The target is a DUF933 domain-containing protein from Hamiltosporidium, and the sequence below may be one domain of it. The binder is a nanobody, a single antibody domain that reaches its target mainly through three loops, CDR1, CDR2 and CDR3. Residues are numbered sequentially along each chain shown.

Target sequence: MVRMGCGVLDLITYFTVGKDEVRSWKIRNKTLLPQAGGVIHTDFEKYFVAAEVFNYKDLHELGSEVEVRKKGKCYTKGKMYVVEDGDIIHFKFNAPKGGGGGKK

Starting nanobody: QVQLQESGGGLVQAGGSLRLSCAASGNISGDYDMGWYRQAPGKEREFVAGINSIDTTLYADSVKGRFTISRDNAKNTVYLQMNSLKPEDTAVYYCAVDIYRPGPESKIERYWGQGTQVTVSS

A model of the two together, with the target as the first chain:
């Protein structure tokens, strides 16, 4: 039986941006970057190196990711960064040879 | 600009315990995390454990349940309690600090200690 009351209050949303889509992901508050990436795929957690992070509010205000970067609002974060609500995250990882996609 | 001093390494029999310490000094105010890495001869340096400013911890799978990381914010010091040591834990253990500097080009500044040898004999 899932304990929904506290979990609902502790959930936050982050986003990933692909070629043609934006996807949202729900995680518990106080989740570290590697664990957040693990929601997408276990390889993102296992082989995590770093991520580039910016926030939805800055993207909205500045109009594009290019402008967010030019204004210094896109941050490189490591494995001990706690994800914040509204974060837009570009994960970087270093999988072993033949890794990724669920196959060695 | 930042200096890290490890201590507590040494020789111990398998099944034994050691406690490593790492004190940070210099310009380390602000947002940072600390952690431990290790490097055995002929191998790449690997992550062991990390702790952030709100005491959230992360461990490599190979040490979960045996190692515990903790910190003393008043002293800018991080500790690694190493229990149930195995010969494969033999390595030079390095302390690291990741400092998150704000500015036009956000970056992670990582500083390393000199390392402390841990040797676990059969």
């Amino acid at each position: 039986m899932v304990r929904m009351g506290c979990g609902v209050l502790d959930l936050i949303t982050y986003f990933t941006v692909g070629k043609d889509e934006v996807r949202s992901w729900k995680i518990r508050n106080k989740t570290l970057l590697p664990q957040a990436g693990g929601v997408i795929h276990t390889d993102f957690e296992k082989y995590f190196v770093a991520a580039e992070v910016f926030n939805y509010k800055d993207l909205h205000e500045l109009g594009s990711e290019v402008e967010v970067r030019k204004k210094g609002k896109c941050y490189t974060k490591g494995k001990m960064y706690v994800v914040e609500d509204g974060d837009i995250i570009h994960f970087k990882f270093n999988a072993p040879k033949g890794g990724g996609g669920g196959k060695k | 600009q930042v200096q890290l001093q490890e201590s507590g390494g040494g020789l111990v029999q398998a099944g034994g315990s050691l406690r490593l310490s790492c004190a940070a000094s210099g310009n380390i105010s602000g947002d940072y995390d600390m952690g431990w890495y290790r490097q055995a001869p002929g191998k790449e340096r690997e992550f062991v454990a990390g702790i952030n400013s709100i005491d959230t911890t992360l461990y490599a799978d190979s040490v979960k349940g045996r190692f515990t990381i903790s910190r003393d914010n008043a002293k800018n010091t991080v500790y690694l309690q190493m229990n149930s040591l195995k010969p494969e834990d033999t390595a030079v253990y390095y302390c690291a600090v990741d400092i998150y500097r704000p500015g036009p080009e956000s970056k992670i500044e990582r500083y390393w200690g000199q390392g402390t040898q841990v040797t676990v004999s059969s």

All structures and effects described here are computed with a structure prediction model, not measured. Whether any of these designs binds in reality is unknown.

In its modelled pose, the starting nanobody sits on a target surface that mixes nonpolar side chains with lysines. From CDR1, binder Asp33 packs against target Met80. From CDR2, Asn52 packs on Met80 and its side chain hydrogen-bonds to that residue's backbone, while Leu58 covers target Leu32, Lys79 and Met80, and Thr56 also rests on Leu32. Framework residue Phe47 packs on target Lys79. CDR3 lies along a target strand: binder Tyr100 meets Lys77, Ser106 meets Tyr75, and Ile108 meets Thr76 and Lys77.

Each variant below carries two mutations and is compared with the working design, the best so far. A variant replaces the working design only if it is predicted to bind better.

### Variant 1: positions 52 and 104

The mutations are asparagine 52 to lysine, in CDR2, and proline 104 to leucine, in CDR3. Asn52 packs on target Met80 and hydrogen-bonds to its backbone; Pro104 only grazes target Gly72.

With both mutations on the binder, predicted affinity decreases greatly relative to the working design, which is kept. The model settles on no reliable placement, so no new contacts can be read. Lysine is longer than asparagine and positively charged, and probably cannot reproduce its close fit at Met80.

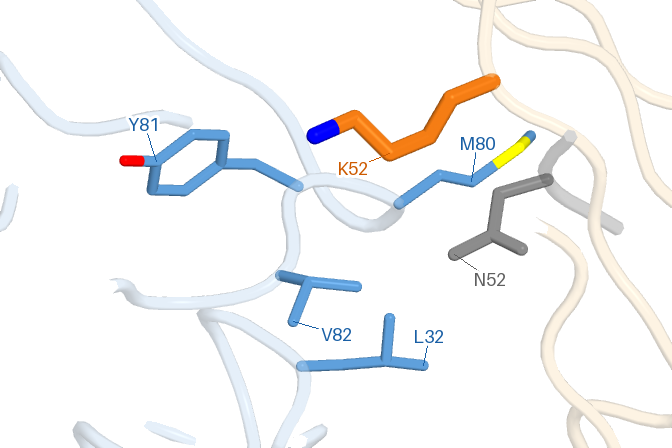
Asparagine 52 to lysine, with the old side chain in gray, the new one in orange and target residues Leu32, Met80, Tyr81 and Val82 in blue. Only one of the repeated predictions is pictured each time, with dashes for its possible hydrogen bonds; the text goes by what most predictions agree on, which may be fewer bonds.

### Variant 2: positions 33 and 104

Here aspartate 33 becomes tryptophan in CDR1, and proline 104 becomes alanine in CDR3. Asp33 packs on target Met80, and Pro104 again has only its slight touch on Gly72.

This double mutant is classed, by prediction, as strongly affinity-reducing, and the working design stands. Its pose is too uncertain to show what Trp33 or Ala104 would touch. Tryptophan is far bulkier than aspartate, so crowding near Met80 is a plausible cause.

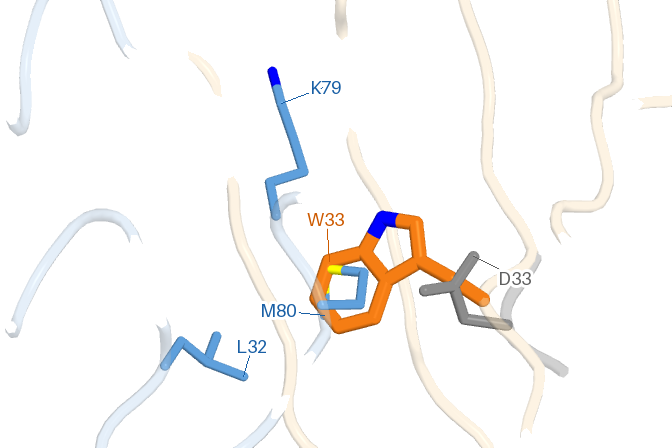
Aspartate 33 to tryptophan, laid onto the earlier design's pose, near target Leu32, Lys79 and Met80.

### Variant 3: positions 103 and 106

Both mutations fall in CDR3: glycine 103 to lysine and serine 106 to arginine. Gly103 has no lasting contact with the target, while Ser106 packs on target Tyr75.

Predicted binding by this variant trails that of the working design by a wide margin, and the mutations are dropped. The model cannot dock the variant with confidence. Both new side chains are long and positively charged, a likely handicap beside a target surface that already carries several lysines.

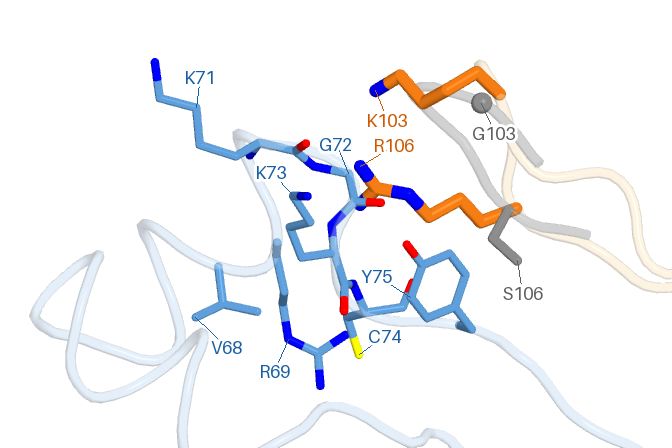
Serine 106 to arginine and glycine 103 to lysine, laid onto the earlier design's pose, near target Val68 to Tyr75.

### Variant 4: positions 102 and 107

Two more CDR3 residues change: proline 102 to glycine and lysine 107 to arginine. Neither original residue makes a steady contact with the target.

The binder bearing both mutations is predicted to outperform the working design, and it becomes the new one. Gly102 still touches nothing consistently, and Arg107 gains only a faint contact with target Thr76. These contacts are too slight to explain the gain, and the two mutations are not separated.

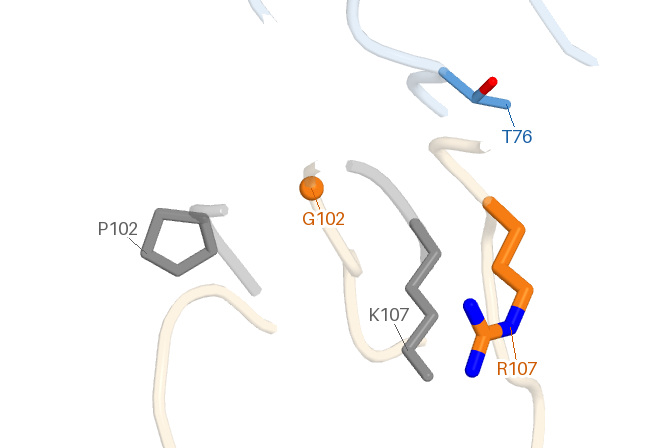
Lysine 107 to arginine and proline 102 to glycine, with target Thr76.

### Variant 5: positions 56 and 100

The mutations are threonine 56 to tyrosine, in CDR2, and tyrosine 100 to phenylalanine, in CDR3. In the working design, Thr56 packs on target Leu32, and Tyr100 packs on target Lys77 and Gly78.

Relative to the working design, the pair seems, in the model, to disfavor complex formation strongly, so neither mutation is kept. Tyr56 leaves Leu32 and packs on target Lys30 and Val82 instead. Phe100 stays on Lys77 but loses Gly78. Phenylalanine keeps the aromatic ring and lacks only the hydroxyl, so that group may matter, although the shift at position 56 could be equally to blame.

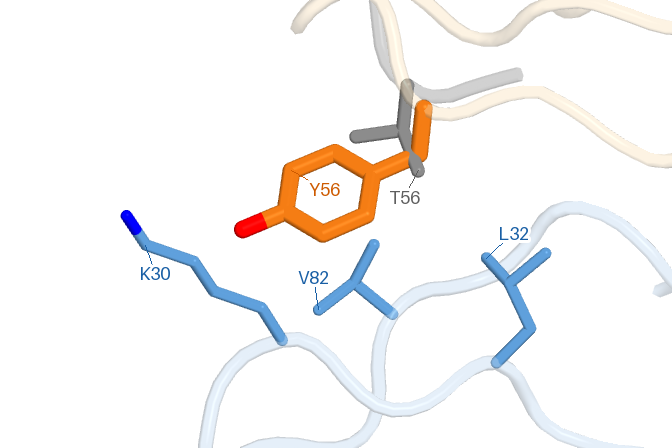
Threonine 56 to tyrosine, with target Lys30, Leu32 and Val82.

### Variant 6: positions 50 and 103

Two glycines are replaced: glycine 50 by methionine in CDR2, and glycine 103 by proline in CDR3. Gly50 lightly touches target Met80, and Gly103 lightly touches Gly72 and Cys74.

In this variant, the binder's predicted hold on the target is about unchanged, and the working design is retained. Met50 now packs on target Lys79 and Met80, and Pro103 on Gly72 and Tyr75. Elsewhere, however, binder Asp31 loses its salt bridge with target Lys77. The added packing may be offset by that lost charge pairing.

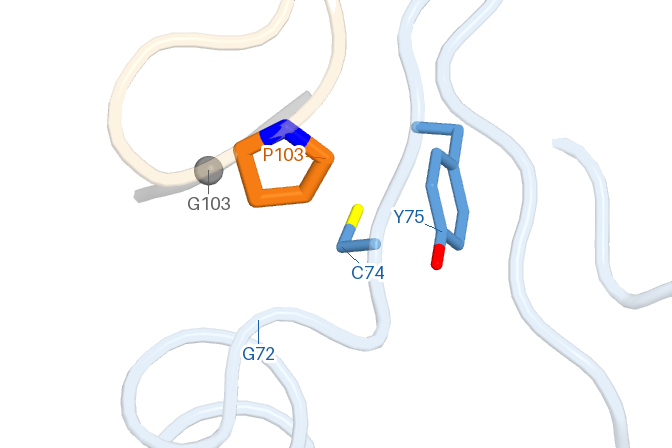
Glycine 103 to proline, with target Gly72, Cys74 and Tyr75.

### Variant 7: positions 52 and 106

Asparagine 52 becomes isoleucine in CDR2, and serine 106 becomes tyrosine in CDR3. Asn52 packs on target Met80 and bonds to its backbone. Ser106 packs on Tyr75 and hydrogen-bonds with the backbone of Thr76 through its side chain, while its own backbone also bonds to Thr76.

With these mutations, predicted affinity falls far below that of the working design, which continues. No dependable pose emerges. The isoleucine side chain cannot form hydrogen bonds, so the link to Met80 is presumably lost; the much larger Tyr106 may add to the damage.

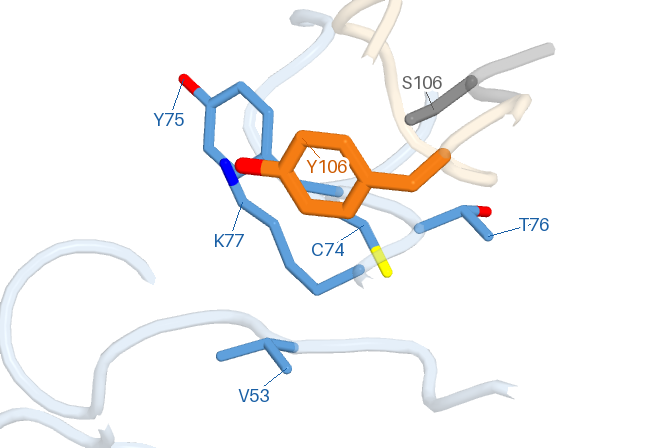
Serine 106 to tyrosine, laid onto the earlier design's pose, near target Val53 and Cys74 to Lys77.

### Variant 8: positions 50 and 58

Both mutations are in CDR2: glycine 50 to serine and leucine 58 to glycine. Gly50 has a light contact with target Met80, and Leu58 packs on target Leu32 and Met80.

The predicted classification is strongly affinity-reducing, and the working design is unchanged. The complex is no longer placed with any certainty. Glycine has no side chain with which to replace leucine's nonpolar packing, a probable reason for the loss.

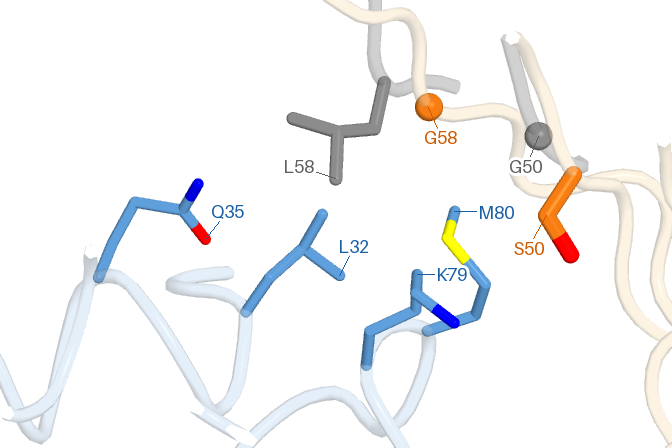
Leucine 58 to glycine and glycine 50 to serine, with target Leu32, Gln35, Lys79 and Met80.

### Variant 9: positions 33 and 53

Aspartate 33 becomes valine in CDR1, and serine 53 becomes arginine in CDR2. Asp33 packs on target Met80; Ser53 has no steady partner.

Predicted binding by this variant surpasses that of the working design, so both mutations are carried forward. Val33 still packs on Met80, and Arg53 finds no steady contact. Elsewhere, binder Tyr100 adds packing on target Tyr81, Ser106 adds packing on Thr76, and Gly103 forms a backbone-to-backbone hydrogen bond with Cys74, while Thr56 loses its packing on Leu32. A small nonpolar side chain probably suits Met80 better than a charged one, but the share owed to Arg53 is unknown.

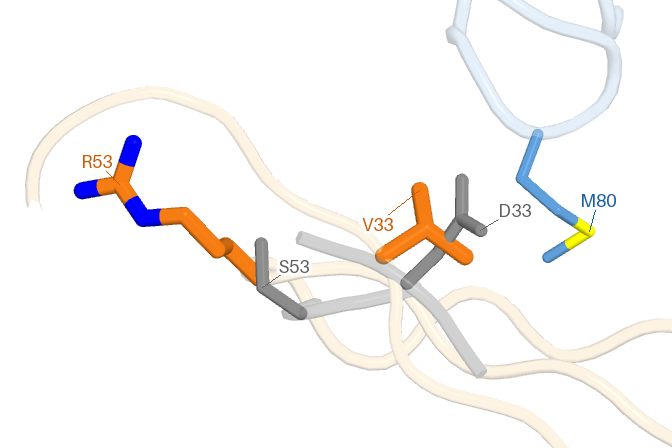
Aspartate 33 to valine and serine 53 to arginine, with target Met80.

### Variant 10: positions 58 and 100

Leucine 58 becomes phenylalanine in CDR2, and tyrosine 100 becomes leucine in CDR3. Leu58 packs on target Leu32 and Met80. Tyr100 packs on Lys77, Gly78 and Tyr81, and its side chain hydrogen-bonds to the backbone of Gly78.

The binder bearing this pair is predicted to underperform the working design badly, and the pair is discarded. The model offers no trustworthy pose. Leucine has neither tyrosine's ring nor its hydroxyl, so it likely gives up both packing and the hydrogen bond.

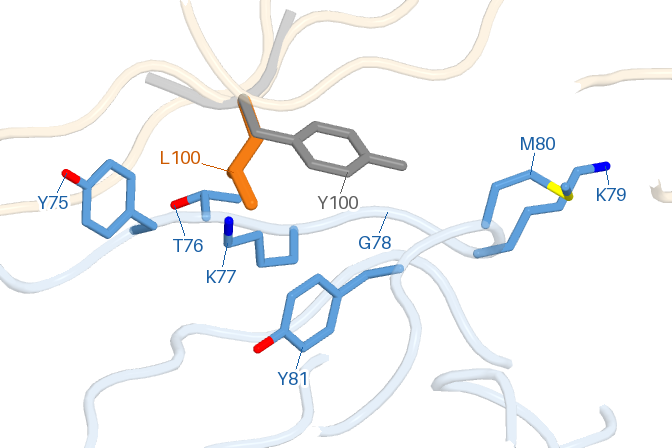
Tyrosine 100 to leucine, laid onto the earlier design's pose, near target Tyr75 to Tyr81.

### Variant 11: positions 57 and 108

The mutations are threonine 57 to tyrosine, in CDR2, and isoleucine 108 to threonine, in CDR3. Thr57 lightly touches target Met80, and Ile108 packs on target Thr76 and Lys77.

Relative to the working design, these mutations seem, by prediction, to disfavor complex formation strongly; the working design remains. The new contacts cannot be resolved. Threonine is smaller and more polar than isoleucine, which may weaken the packing, though the bulky Tyr57 may also contribute.

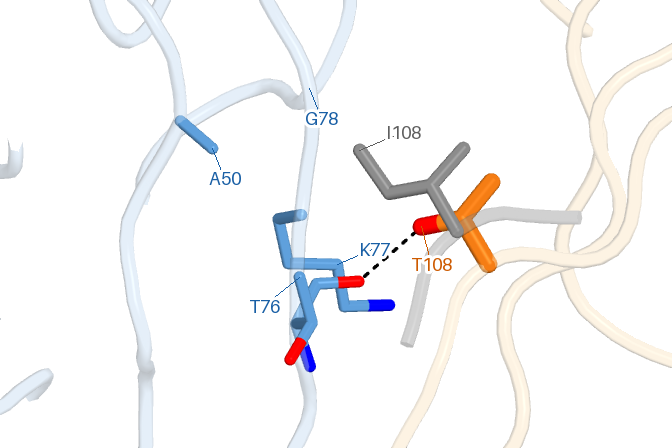
Isoleucine 108 to threonine, with target Ala50, Thr76, Lys77 and Gly78.

### Variant 12: positions 100 and 108

Two CDR3 residues change: tyrosine 100 to asparagine and isoleucine 108 to lysine. Tyr100 packs on target Lys77, Gly78 and Tyr81 and bonds to the backbone of Gly78; Ile108 packs on Thr76 and Lys77.

In this variant, the binder's predicted hold on the target is much weaker, so the previous residues stay. Its position on the target is left undetermined. Lys108 would bring a positive charge close to target Lys77, where repulsion is likely, and Asn100 lacks the aromatic ring.

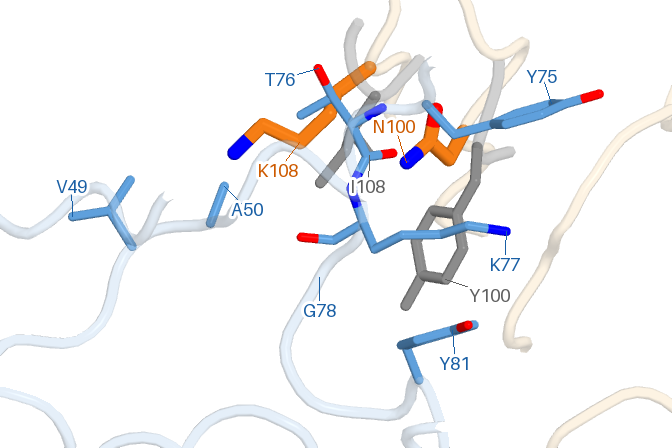
Tyrosine 100 to asparagine and isoleucine 108 to lysine, laid onto the earlier design's pose, near target Val49, Ala50, Tyr75 to Gly78 and Tyr81.

### Variant 13: positions 106 and 108

Serine 106 becomes threonine and isoleucine 108 becomes valine, both in CDR3. Ser106 packs on target Tyr75 and Thr76 and shares several hydrogen bonds with Thr76; Ile108 packs on Thr76 and Lys77.

With these two mutations, predicted affinity decreases greatly relative to the working design, which is kept. Again no firm pose is available. Both replacements are chemically mild, and the contacts do not explain so large a drop.

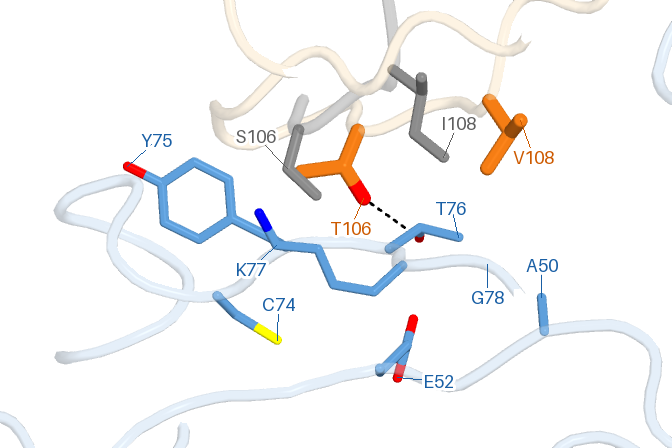
Serine 106 to threonine and isoleucine 108 to valine, with target Ala50, Glu52 and Cys74 to Gly78.

### Variant 14: positions 56 and 108

Threonine 56 becomes asparagine in CDR2, and isoleucine 108 becomes proline in CDR3. Thr56 now makes only light contacts with target Leu32, Met80 and Val82, while Ile108 packs on Thr76 and Lys77.

This mutant, too, is classed by prediction as strongly affinity-reducing, and it is set aside. The modelled complex is not well defined. Proline is more rigid than isoleucine and has a smaller side chain, so it may disturb both the loop and its packing.

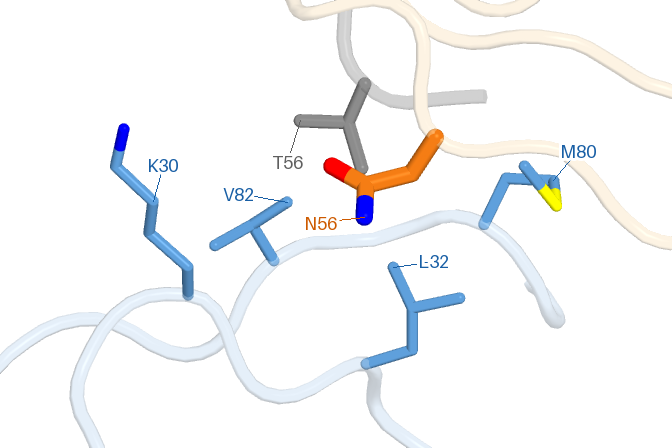
Threonine 56 to asparagine, with target Lys30, Leu32, Met80 and Val82.

### Variant 15: positions 52 and 102

Asparagine 52 becomes tryptophan in CDR2, and glycine 102 becomes threonine in CDR3. Asn52 hydrogen-bonds to the backbone of target Met80; Gly102 lightly touches Gly72, Cys74 and Tyr75.

Predicted binding by this variant trails that of the working design by a large margin, and the design does not change. The model finds no stable arrangement to interpret. Tryptophan is much larger than asparagine and probably does not fit in its place.

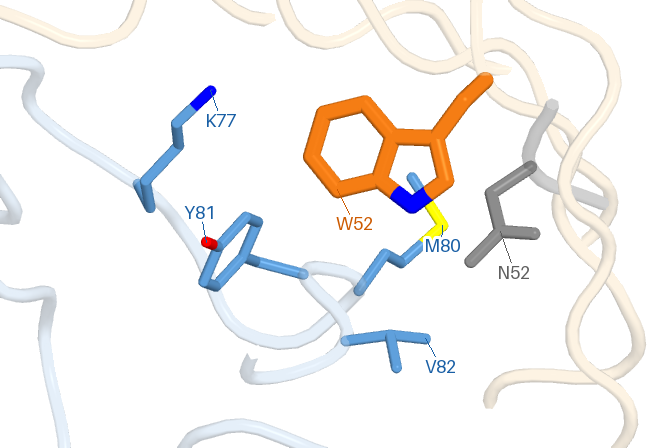
Asparagine 52 to tryptophan, with target Lys77, Met80, Tyr81 and Val82.

### Variant 16: positions 103 and 105

Both mutations are in CDR3: glycine 103 to serine and glutamate 105 to aspartate. Gly103 shares a backbone-to-backbone hydrogen bond with target Cys74, and Glu105 has no steady contact.

The binder bearing these mutations is predicted to outperform the working design and takes its place. Ser103 keeps the backbone bond, packs on target Arg69 and Cys74, and its side chain hydrogen-bonds to the backbones of Arg69, Lys73 and Cys74. Asp105 remains without a steady contact. Binder Arg101 gains a backbone-to-backbone bond with Thr76, while Ser106 loses two of its hydrogen bonds there. The small polar side chain of Ser103 is the likeliest source of the gain, though the pair was not separated.

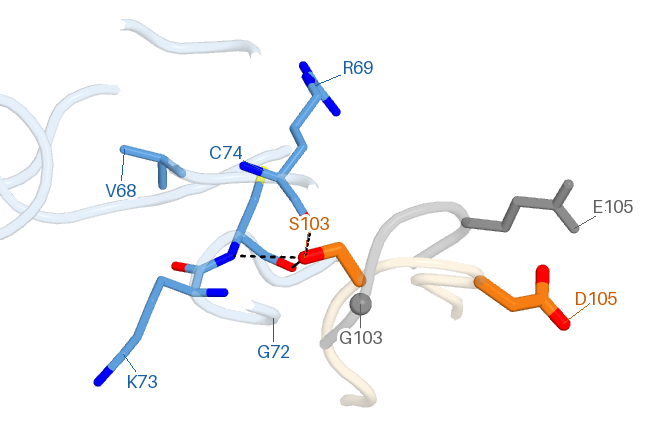
Glycine 103 to serine and glutamate 105 to aspartate, with target Val68, Arg69 and Gly72 to Cys74.

### Variant 17: positions 107 and 108

Arginine 107 becomes asparagine and isoleucine 108 becomes leucine, both in CDR3. Arg107 barely reaches target Thr76; Ile108 packs on Thr76 and Lys77.

Relative to the working design, the pair seems, in the model, to disfavor complex formation strongly, and it is not adopted. The variant's contacts are left unsettled. Leucine is as large and nonpolar as isoleucine but differently branched, so shape may matter here; the loss of Arg107 is an equally open explanation.

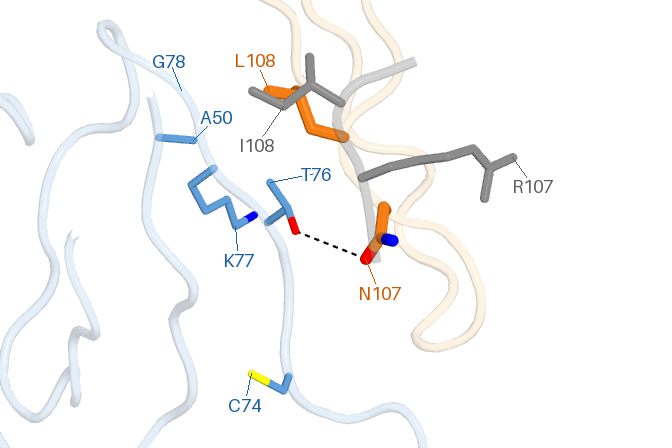
Isoleucine 108 to leucine and arginine 107 to asparagine, with target Ala50, Cys74 and Thr76 to Gly78.

### Variant 18: positions 31 and 50

Aspartate 31 becomes arginine in CDR1, and glycine 50 becomes aspartate in CDR2. Asp31 forms a salt bridge with target Lys77, and Gly50 lightly touches Met80.

In this variant, the binder's predicted hold on the target is much weaker, and the working design stays in place. No clear pose replaces the old one. Arg31 would set a positive charge against Lys77 in place of an attractive negative one, a likely cause, although Asp50 may also do harm.

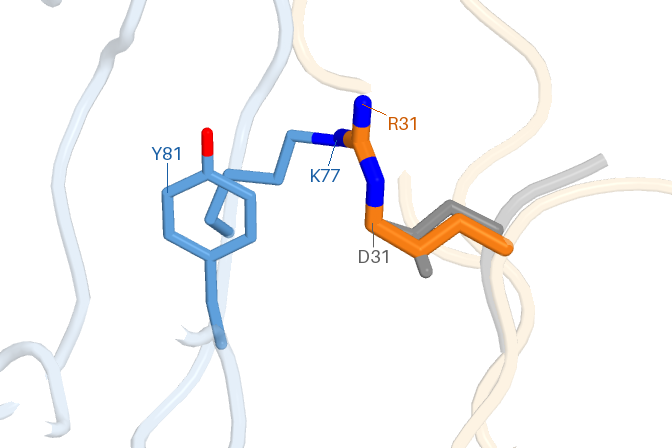
Aspartate 31 to arginine, laid onto the earlier design's pose, near target Lys77 and Tyr81.

### The final design and what this target wants

The best design overall is the one from variant 16. It combines glycine 102, arginine 107, valine 33, arginine 53, serine 103 and aspartate 105, and its predicted binding is far better than that of the starting nanobody.

Final nanobody: QVQLQESGGGLVQAGGSLRLSCAASGNISGDYVMGWYRQAPGKEREFVAGINRIDTTLYADSVKGRFTISRDNAKNTVYLQMNSLKPEDTAVYYCAVDIYRGSPDSRIERYWGQGTQVTVSS

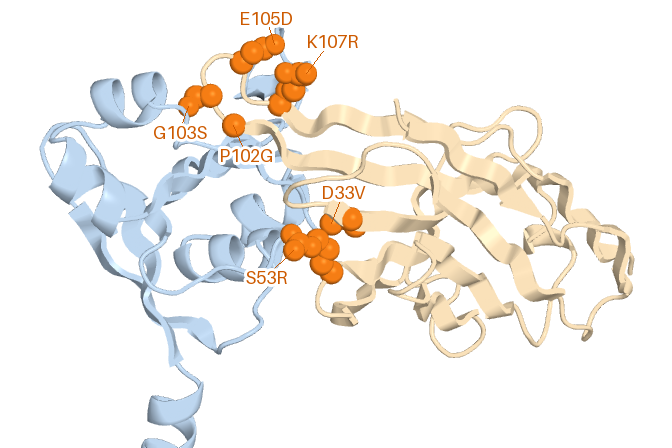
The whole final complex, with the target in pale blue, the binder in pale orange and the side chains that differ from the start as orange spheres.

The predictions favor a binder that matches this surface's mixture of nonpolar patches, lysines and exposed backbone. Around target Met80, they favor a compact nonpolar residue at binder position 33, leucine at 58 and asparagine at 52, whose side chain bonds to the Met80 backbone. Lysine, isoleucine and tryptophan at 52 all coincide with large predicted losses, as do glycine and phenylalanine at 58.

Along target residues 75 to 78, they favor tyrosine at 100, serine at 106 and isoleucine at 108. Every replacement tried at these positions comes with a large loss, even phenylalanine at 100 and valine or leucine at 108. Near target Arg69, Lys73 and Cys74, a small polar serine at 103 looks well suited. Opposite Lys77, a negative charge at 31 is favored.

The predictions speak against adding positive charge at 31, 103, 106 or 108, and against great bulk at 33 or 52. They do not condemn positive charge everywhere: arginines at 53 and 107 belong to improved variants, though neither makes a strong contact. Position 50 appears to tolerate methionine, while serine and aspartate there accompany losses.

Because the mutations always came in pairs, these remain lessons about likely contributors. Testing each mutation alone would show which ones matter.